# Mutating a minibinder against an Enterobacterales MFS transporter

The target was an MFS transporter from Enterobacterales, possibly just one domain of it.

Target sequence: MSNHWPEPLVNTPVENDRGPVMIQVEYRIREQDRPQFLHTLLMLERARRRDGAYAWGITEHTGDPECIMEWFLVESWAEHLRQHQRVSHADADLQQEALRFHIGPEKPVVHHFLSLDRHQVKH

Starting binder: SERERRIKKALKRLEAALEKFAKGKISRRALEKVAFHAADLLSPSTDEEGAKRRLRRIFRKALKKTKDPKVIKVLEEAYELLIYVIELFV

Backbone model:
Amino acid sequence: MSNHWPEPLVNTPVENDRGPVMIQVEYRIREQDRPQFLHTLLMLERARRRDGAYAWGITEHTGDPECIMEWFLVESWAEHLRQHQRVSHADADLQQEALRFHIGPEKPVVHHFLSLDRHQVKH
Amino acid sequence: SERERRIKKALKRLEAALEKFAKGKISRRALEKVAFHAADLLSPSTDEEGAKRRLRRIFRKALKKTKDPKVIKVLEEAYELLIYVIELFV
């Protein structure tokens, strides 16, 4: 006796990554370290763009001077991943430098936001 | 801890979502939402290798439930994505 899936559920197209994806990284940084940290983030922007980011920015929290947020947009996470096979040694060092500024012990909080299809919006 | 409780819950949801996806019962987008949530909770972890081991075990189970190459490709891409998210902050 063979088992089979109800058709066409098994043959449903595998939807790729519908872009864009917004990534937010929340750092907590001592005020005296902010200038060095921001210089490191500007260098890290280059790595983000090499990995497929087409928009990038940094922001400060209006009420908490230690809270700095890096954000960026990628068109497609699957394509981004395929282009980025290995993190370069220099890029890994930059990431570690940025992390050393962050007030731990946990790593910065990361959020991923997936695009909504505007046809899913109802009134 | 509260955080570890949330991580365990997110990983259980991920395991269920991976199995449903392997059976054709949910979309790739639905799987991605659950996967990114788990990765975001894991990424602040001080135990990166432990997080990777938990993910690897869950993904291996899901891969055993399908022979469809298109589904296998999506599962492998999702695994690599979660590892990438976790490693950005090593």

All structures and binding outcomes here were computed predictions, not measurements.

## K25P, S43Q, D68N and Y84F

In the starting binder, Y84 lay against target W77 and H84 and hydrogen-bonded to H80. Binder S43 grazed target K107, P108 and V110, while loop residues K25 and D68 made no lasting contact. Judged against the start, the first reference, this variant's predicted hold was far looser.

It could not be placed on the target with confidence. Removing the tyrosine hydroxyl may have contributed, but so may any of the other mutations.

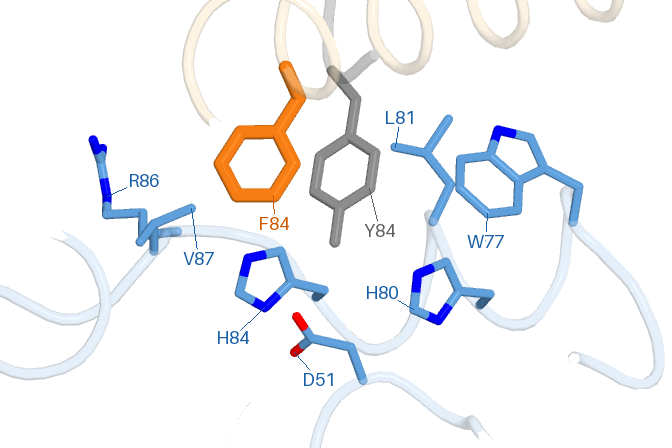
Y84F laid onto the earlier pose near target W77, H80 and H84, with the old side chain gray, the new one orange and target residues blue. Throughout, dashed lines are the polar contacts of just the one model drawn; some don't hold up in repeat predictions, and the text doesn't count them.

## P44Q and L88G

Binder P44, in helix 2, touched target V109 and shared a backbone hydrogen bond with K107. In the binder's tail, L88 only brushed target Q95. The predicted outcome for binding was a large improvement, and this variant became the reference.

Q44 hydrogen-bonded to the backbone of target K107 and P108, and G88 made a backbone hydrogen bond to target Q95. The binder shifted, bringing its V90 onto target V25 and giving up the salt bridge from its E48 to target K107. Glutamine can donate hydrogen bonds where proline cannot, and glycine may have freed the tail to settle, though their contributions were not separated.

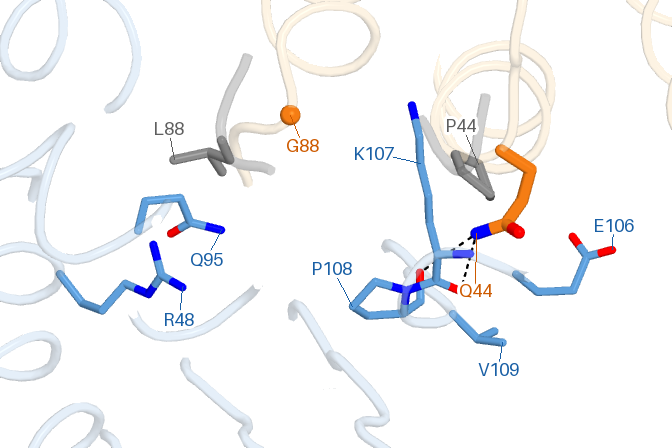
P44Q and L88G with target Q95, K107, P108 and V109.

## E32I, E77D and L81F

Binder E32 had marginal contact with target D17 and L114, as did binder E77 with target A78 and L81. The binder's own L81 rested on target W77. The prediction flagged an affinity gain, and all three mutations were carried forward.

The pose moved again. I32 now sat against target W77 and L114, D77 against target L81, and F81 against target H80 and L81, while binder R28 formed a salt bridge with target D17. Replacing a carboxylate with a hydrocarbon and adding an aromatic ring plausibly covered this largely nonpolar patch better.

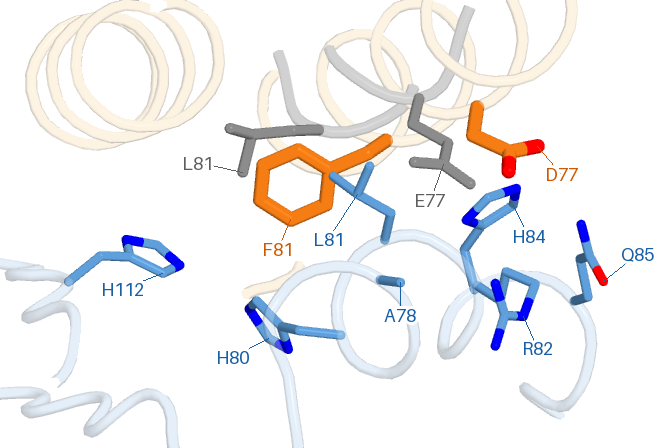
L81F and E77D with target H80, L81, R82 and H84.

## D40K and A78F

Binder D40 lay over target V110 and H111 and hydrogen-bonded to both the backbone and side chain of H112. Binder A78 scarcely reached target L81. Together, the mutations greatly weakened modelled binding and were dropped.

K40 touched target V109 and H111 but made neither hydrogen bond. F78 gained contact with target W77 and L81, evidently without compensating. The likeliest cause was the loss of the carboxylate, since lysine's ammonium group cannot accept hydrogen bonds.

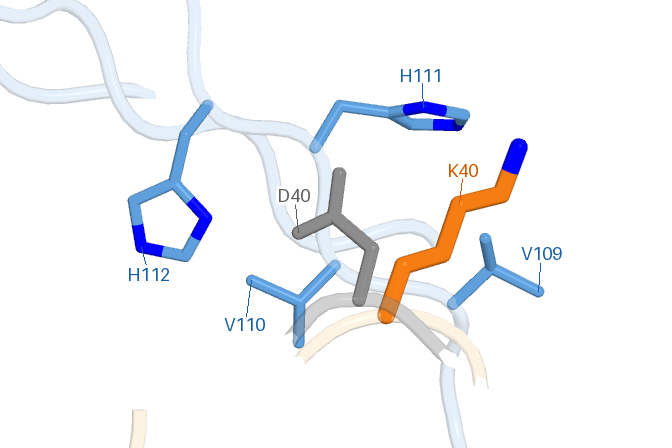
D40K beside target V109, V110, H111 and H112.

## I32M, F36Y, D77M and V90Y

Binder F36 sat among target V21, W77, H80, L81, H112 and L114. Nearby, I32 touched target W77 and L114, and D77 touched target L81, while the terminal V90 met target I23, F72 and V110. The variant was predicted to bind much like the reference, which stayed in place.

Y36 kept most of the ring's contacts and added a hydrogen bond to target H80. Both methionines reached target L81, and Y90 lay against target V25, Q95 and V110, with backbone hydrogen bonds to H80 and H112. These sites seemed to accept other hydrophobic or aromatic groups, although gains and losses could have cancelled.

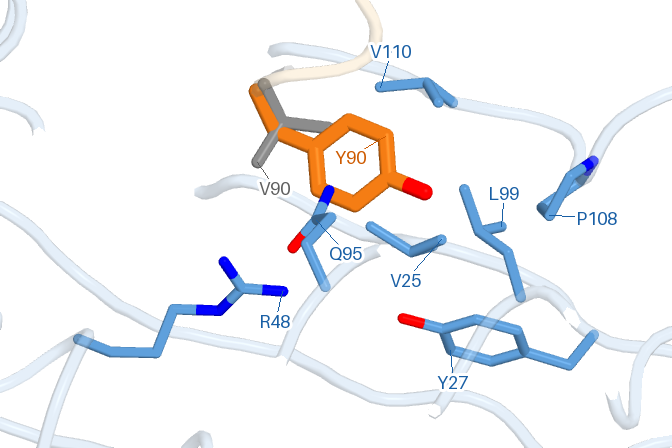
V90Y with target V25, Q95 and V110.

## S45F and F81L

Binder S45 made a backbone hydrogen bond to target K107, and F81 covered target H80 and L81. Computed affinity decreased sharply relative to the reference, and neither mutation was kept.

F45 only skimmed target K107, and the restored leucine reached target L81 but not H80. Binder F36 also lost some packing, and R28 lost its salt bridge. Both the smaller side chain at 81 and the bulky one in the loop could have unsettled the interface.

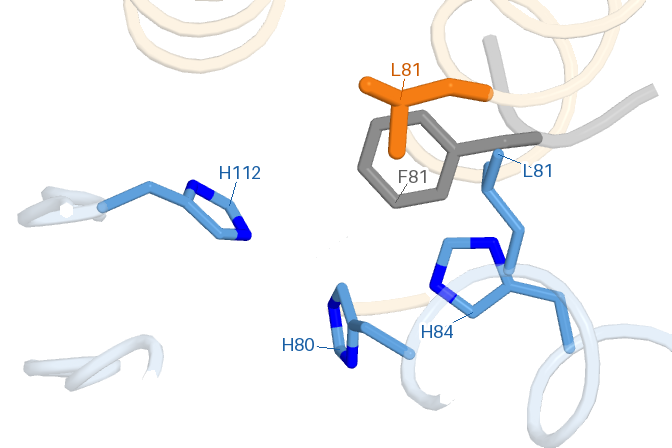
F81L with target H80, L81, H84 and H112.

## R29M and Q44E

Both original residues hydrogen-bonded to the target backbone, R29 at S115 and Q44 at K107 and P108. R29 also leaned on target L114. Against the reference, the variant's predicted grip was much looser, and it was set aside.

M29 turned to target W77, and E44 had no stable contact, so both backbone attachments were gone. Neither methionine nor charged glutamate has a side-chain hydrogen-bond donor, which probably left helix 2 less well secured at both ends.

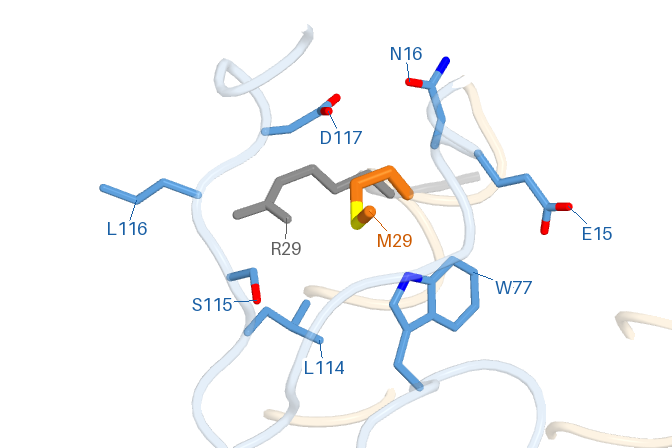
R29M with target W77, L114 and S115.

## R3A, D40E, F81I and Y84D

Binder R3 formed a salt bridge with target E106, and D40 bonded to target H112. On helix 4, F81 contacted target H80 and L81, and Y84 contacted target H84 and V87. The computed outcome was a steep decline in binding, leaving the reference unchanged.

E40 preserved the aspartate's contacts, making it the least likely culprit. A3 lost the salt bridge, I81 exchanged target H80 for H84, and D84 hydrogen-bonded to target H84 but left V87. Removing two aromatic rings and a charge pair could account for the decline.

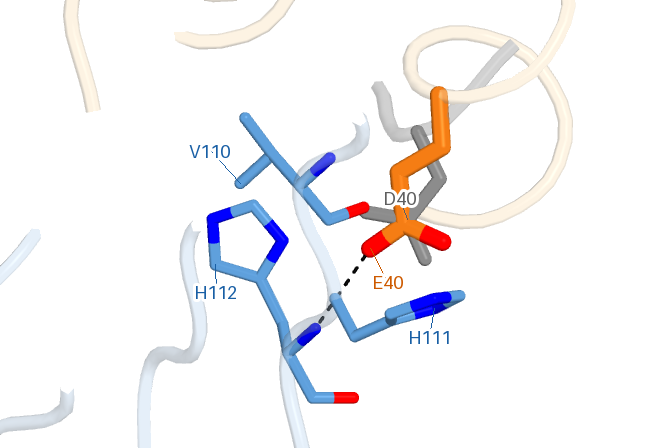
D40E beside target V110, H111 and H112.

## R3K, R29I and F81A

In the reference, R3 paired with target E106, R29 held target L114 and S115, and F81 rested on target H80 and L81. This combination was flagged for a large predicted affinity loss and went no further.

K3 retained the salt bridge. I29 moved to target E15 and R18, and A81 touched only target H84, while binder I32 and F36 each lost some packing. The damage therefore more probably came from positions 29 and 81.

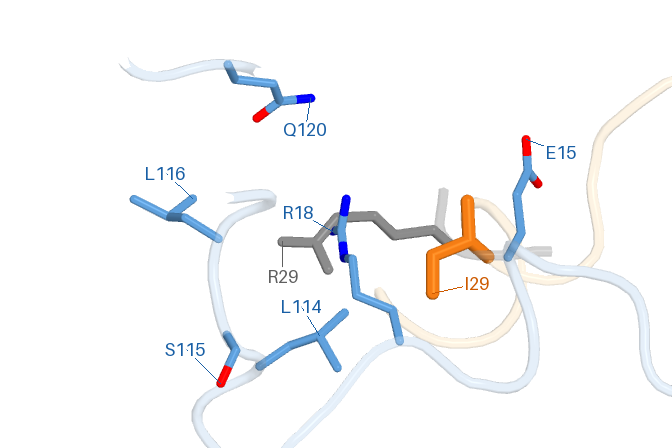
R29I with target E15, R18, L114 and S115.

## S43R and Y84E

Binder S43 touched target V110, and Y84 lay along target H84 and V87. The pair of mutations weakened predicted binding and was not retained.

R43 stayed on target V110 and made a backbone hydrogen bond to K107, while binder S45 lost its own. E84 bonded to target H84 but no longer reached V87, just as aspartate had done. A new hydrogen bond may have been poor compensation for the tyrosine's broad surface, although the arginine could also have cost something.

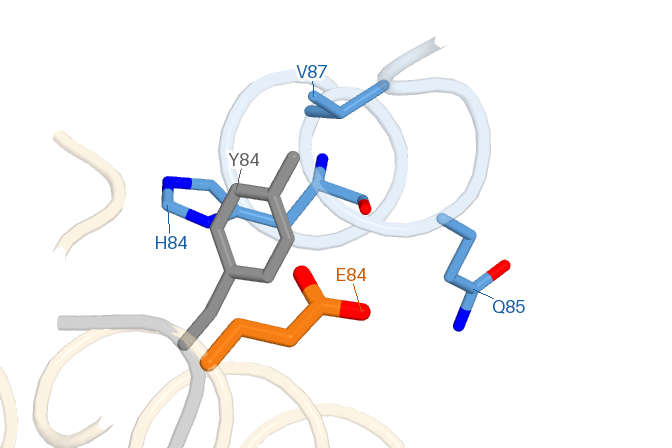
Y84E with target H84, Q85 and V87.

## F36E, Q44P and V90A

Binder F36 occupied the patch around target W77 and L114, Q44 bonded to the target backbone, and V90 contacted target I23, F72 and V110. The variant was predicted to bind far more loosely and was discarded.

No reliable pose emerged, so there were no contacts to interpret. Burying a charge at 36 would be expected to be costly, but the variant also reversed the earlier P44Q and shortened the terminal side chain.

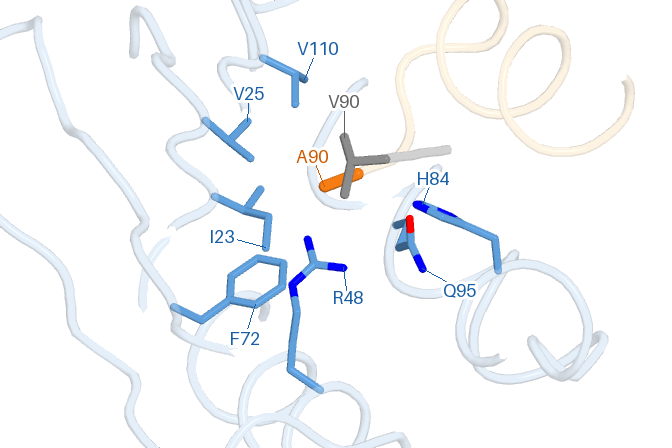
V90A with target I23, V25, F72 and V110.

## I32F and K33N

Binder I32 and K33 both touched target L114, with I32 also reaching W77. Modelled affinity decreased relative to the reference, so both original residues stayed.

N33 still met target L114, whereas F32 left it and lay against target D17, W77 and L81. Binder F36 lost contact with target V21. The larger ring may have fitted less well beside F36, but the contacts gave no clear explanation.

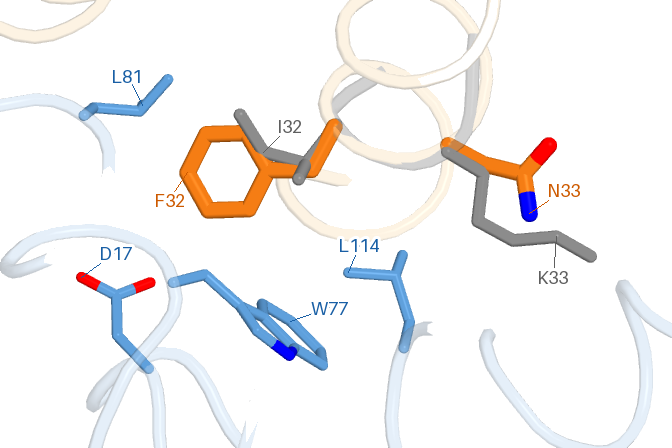
I32F and K33N with target D17, W77, L81 and L114.

## F36H, Q44L and F89I

Binder F36 was nestled between target helix and strand residues, Q44 engaged target K107 and P108, and F89 rested on target A92 and Q95. Compared with the reference, the modelled hold was far looser, and the variant was rejected.

Its position on the target was too uncertain to read. Histidine is smaller and more polar than phenylalanine, and leucine cannot reproduce glutamine's side-chain hydrogen bonds, so either mutation was a plausible cause.

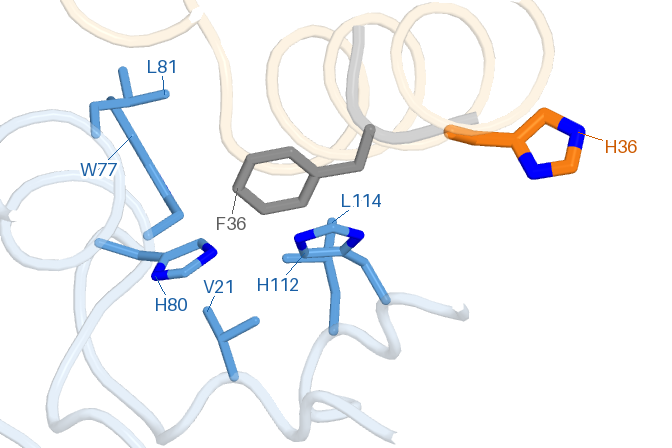
F36H laid onto the earlier pose among target V21, W77, H80, L81, H112 and L114.

## D40E, S43N and A78V

Binder D40 hydrogen-bonded to target H112, S43 touched target V110, and A78 lay at the edge of target L81. The predicted outcome was essentially no change in binding, and the reference was retained.

E40 again preserved the bonds to target H112, suggesting that the carboxylate mattered more than side-chain length. N43 gained a backbone hydrogen bond to target K107 as binder S45 lost one, and V78 remained peripheral.

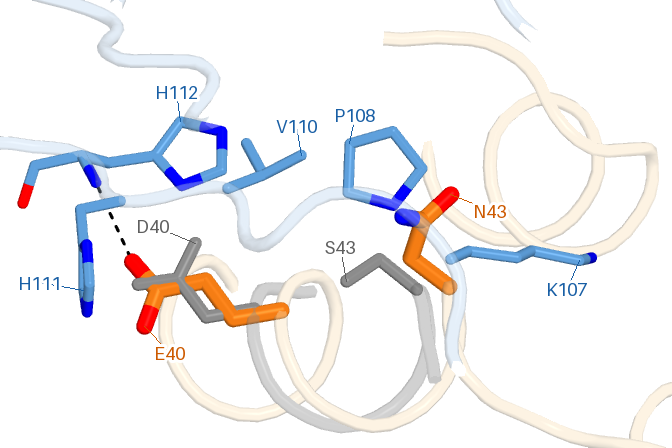
D40E and S43N with target K107, V110, H111 and H112.

## R29K and A39V

Binder R29 lay on target L114 and bonded to the S115 backbone, while A39 just brushed target H112. The prediction flagged a large affinity loss, and neither mutation was carried forward.

K29 kept both of the arginine's interactions, and V39 made no consistent contact. However, binder F36 lost target V21 and H80, and S43 lost target V110. A β-branched valine may have disturbed the seating of helix 2, though these contacts did not fully explain so large a loss or clear the lysine.

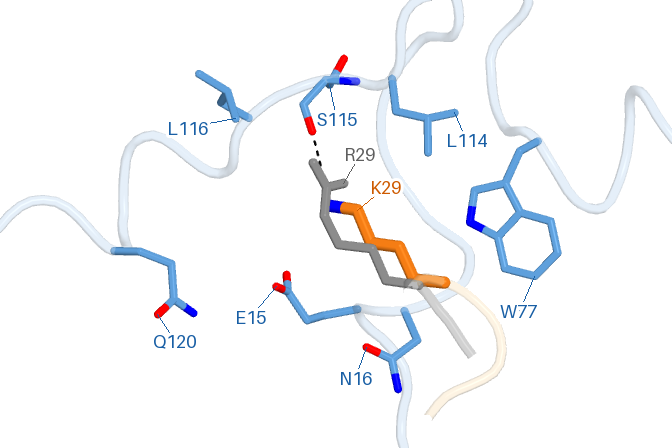
R29K with target L114, S115 and L116.

## R29W, Q44Y and V90I

Binder R29 and Q44 tied helix 2 to the target backbone, and V90 sat against target I23, F72 and V110. These mutations severely weakened computed binding, so the reference stood.

The variant had no dependable pose. Since position 90 had accommodated tyrosine in a neutral variant, the bulky replacements at 29 and 44 were more likely responsible than the isoleucine.

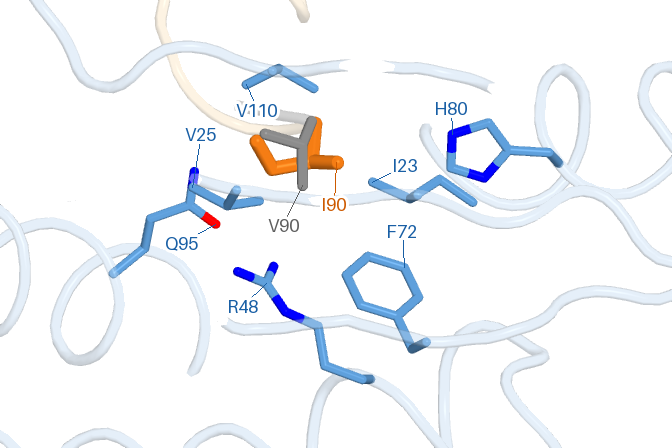
V90I with target I23, V25, F72 and V110.

## R28E, S43F, I86L and F89G

Binder R28 paired with target D17 and touched W77, S43 met target V110, and F89 lay on target A92 and Q95. Binder I86 had no persistent contact. The variant was predicted to bind more tightly and became the reference.

F43 spread across target L99, K107, P108 and V110 and made a backbone hydrogen bond to K107. E28 kept target W77 without the salt bridge, L86 still made no stable contact, and G89 only grazed target Q95. Binder V90 gained target V25 and a backbone hydrogen bond to H80. The new nonpolar packing at 43 was an attractive explanation, perhaps helped by a more flexible tail, but no mutation was tested alone.

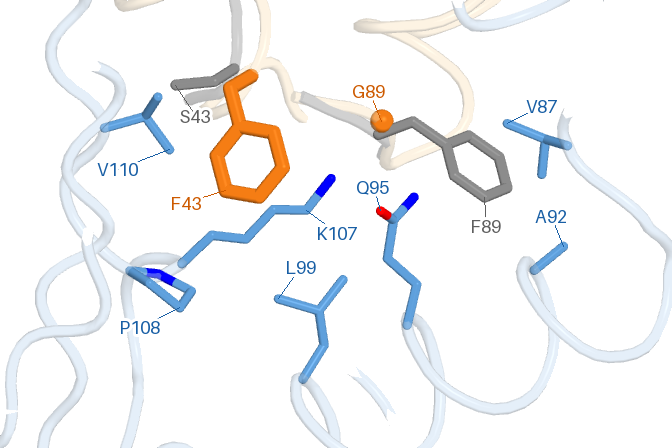
S43F and F89G with target A92, Q95, L99, K107, P108 and V110.

## The final design

The last variant was the best overall, with a confidently modelled interface and far better predicted binding than the start. It carried R28E, E32I, S43F, P44Q, E77D, L81F, I86L, L88G and F89G.

Final binder: SERERRIKKALKRLEAALEKFAKGKISERALIKVAFHAADLLFQSTDEEGAKRRLRRIFRKALKKTKDPKVIKVLEDAYEFLIYVLEGGV

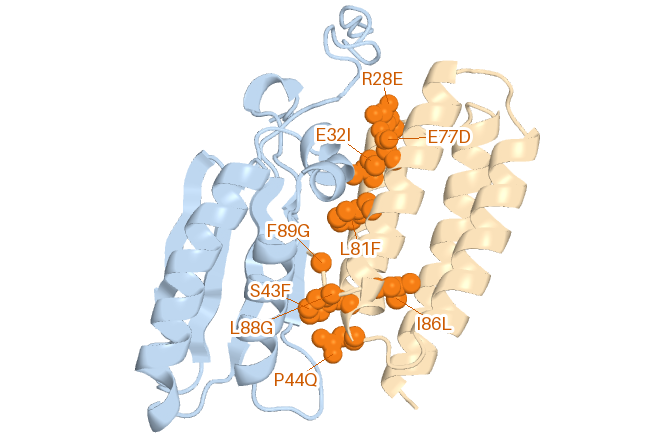
The final complex, with the target pale blue, the binder pale orange and side chains that differ from the start as orange spheres.

## What this target wants from a binder

The predictions favored nonpolar cover over target W77, H80, L81 and L114, supplied by isoleucine at binder position 32 and aromatic rings at 36 and 81. They also favored tyrosine at 84, against target H84 and V87, and phenylalanine at 43, against target L99, P108 and V110. Glycines at 88 and 89 accompanied gains, with binder V90 resting on the target's hydrophobic strand residues.

The preferred polar contacts ran along helix 2 and largely involved the target backbone: arginine at 29 for target S115, aspartate or glutamate at 40 for target H112, and glutamine at 44 for target K107 and P108. Salt bridges from binder positions 28 and 48 appeared dispensable, as each disappeared in an improved variant.

The predictions disfavored variants with glutamate or histidine at 36, lysine at 40, smaller residues at 81, acids at 84, or any tested replacement of R29 or Q44. Because mutations always came in groups, each of these preferences remains an inference.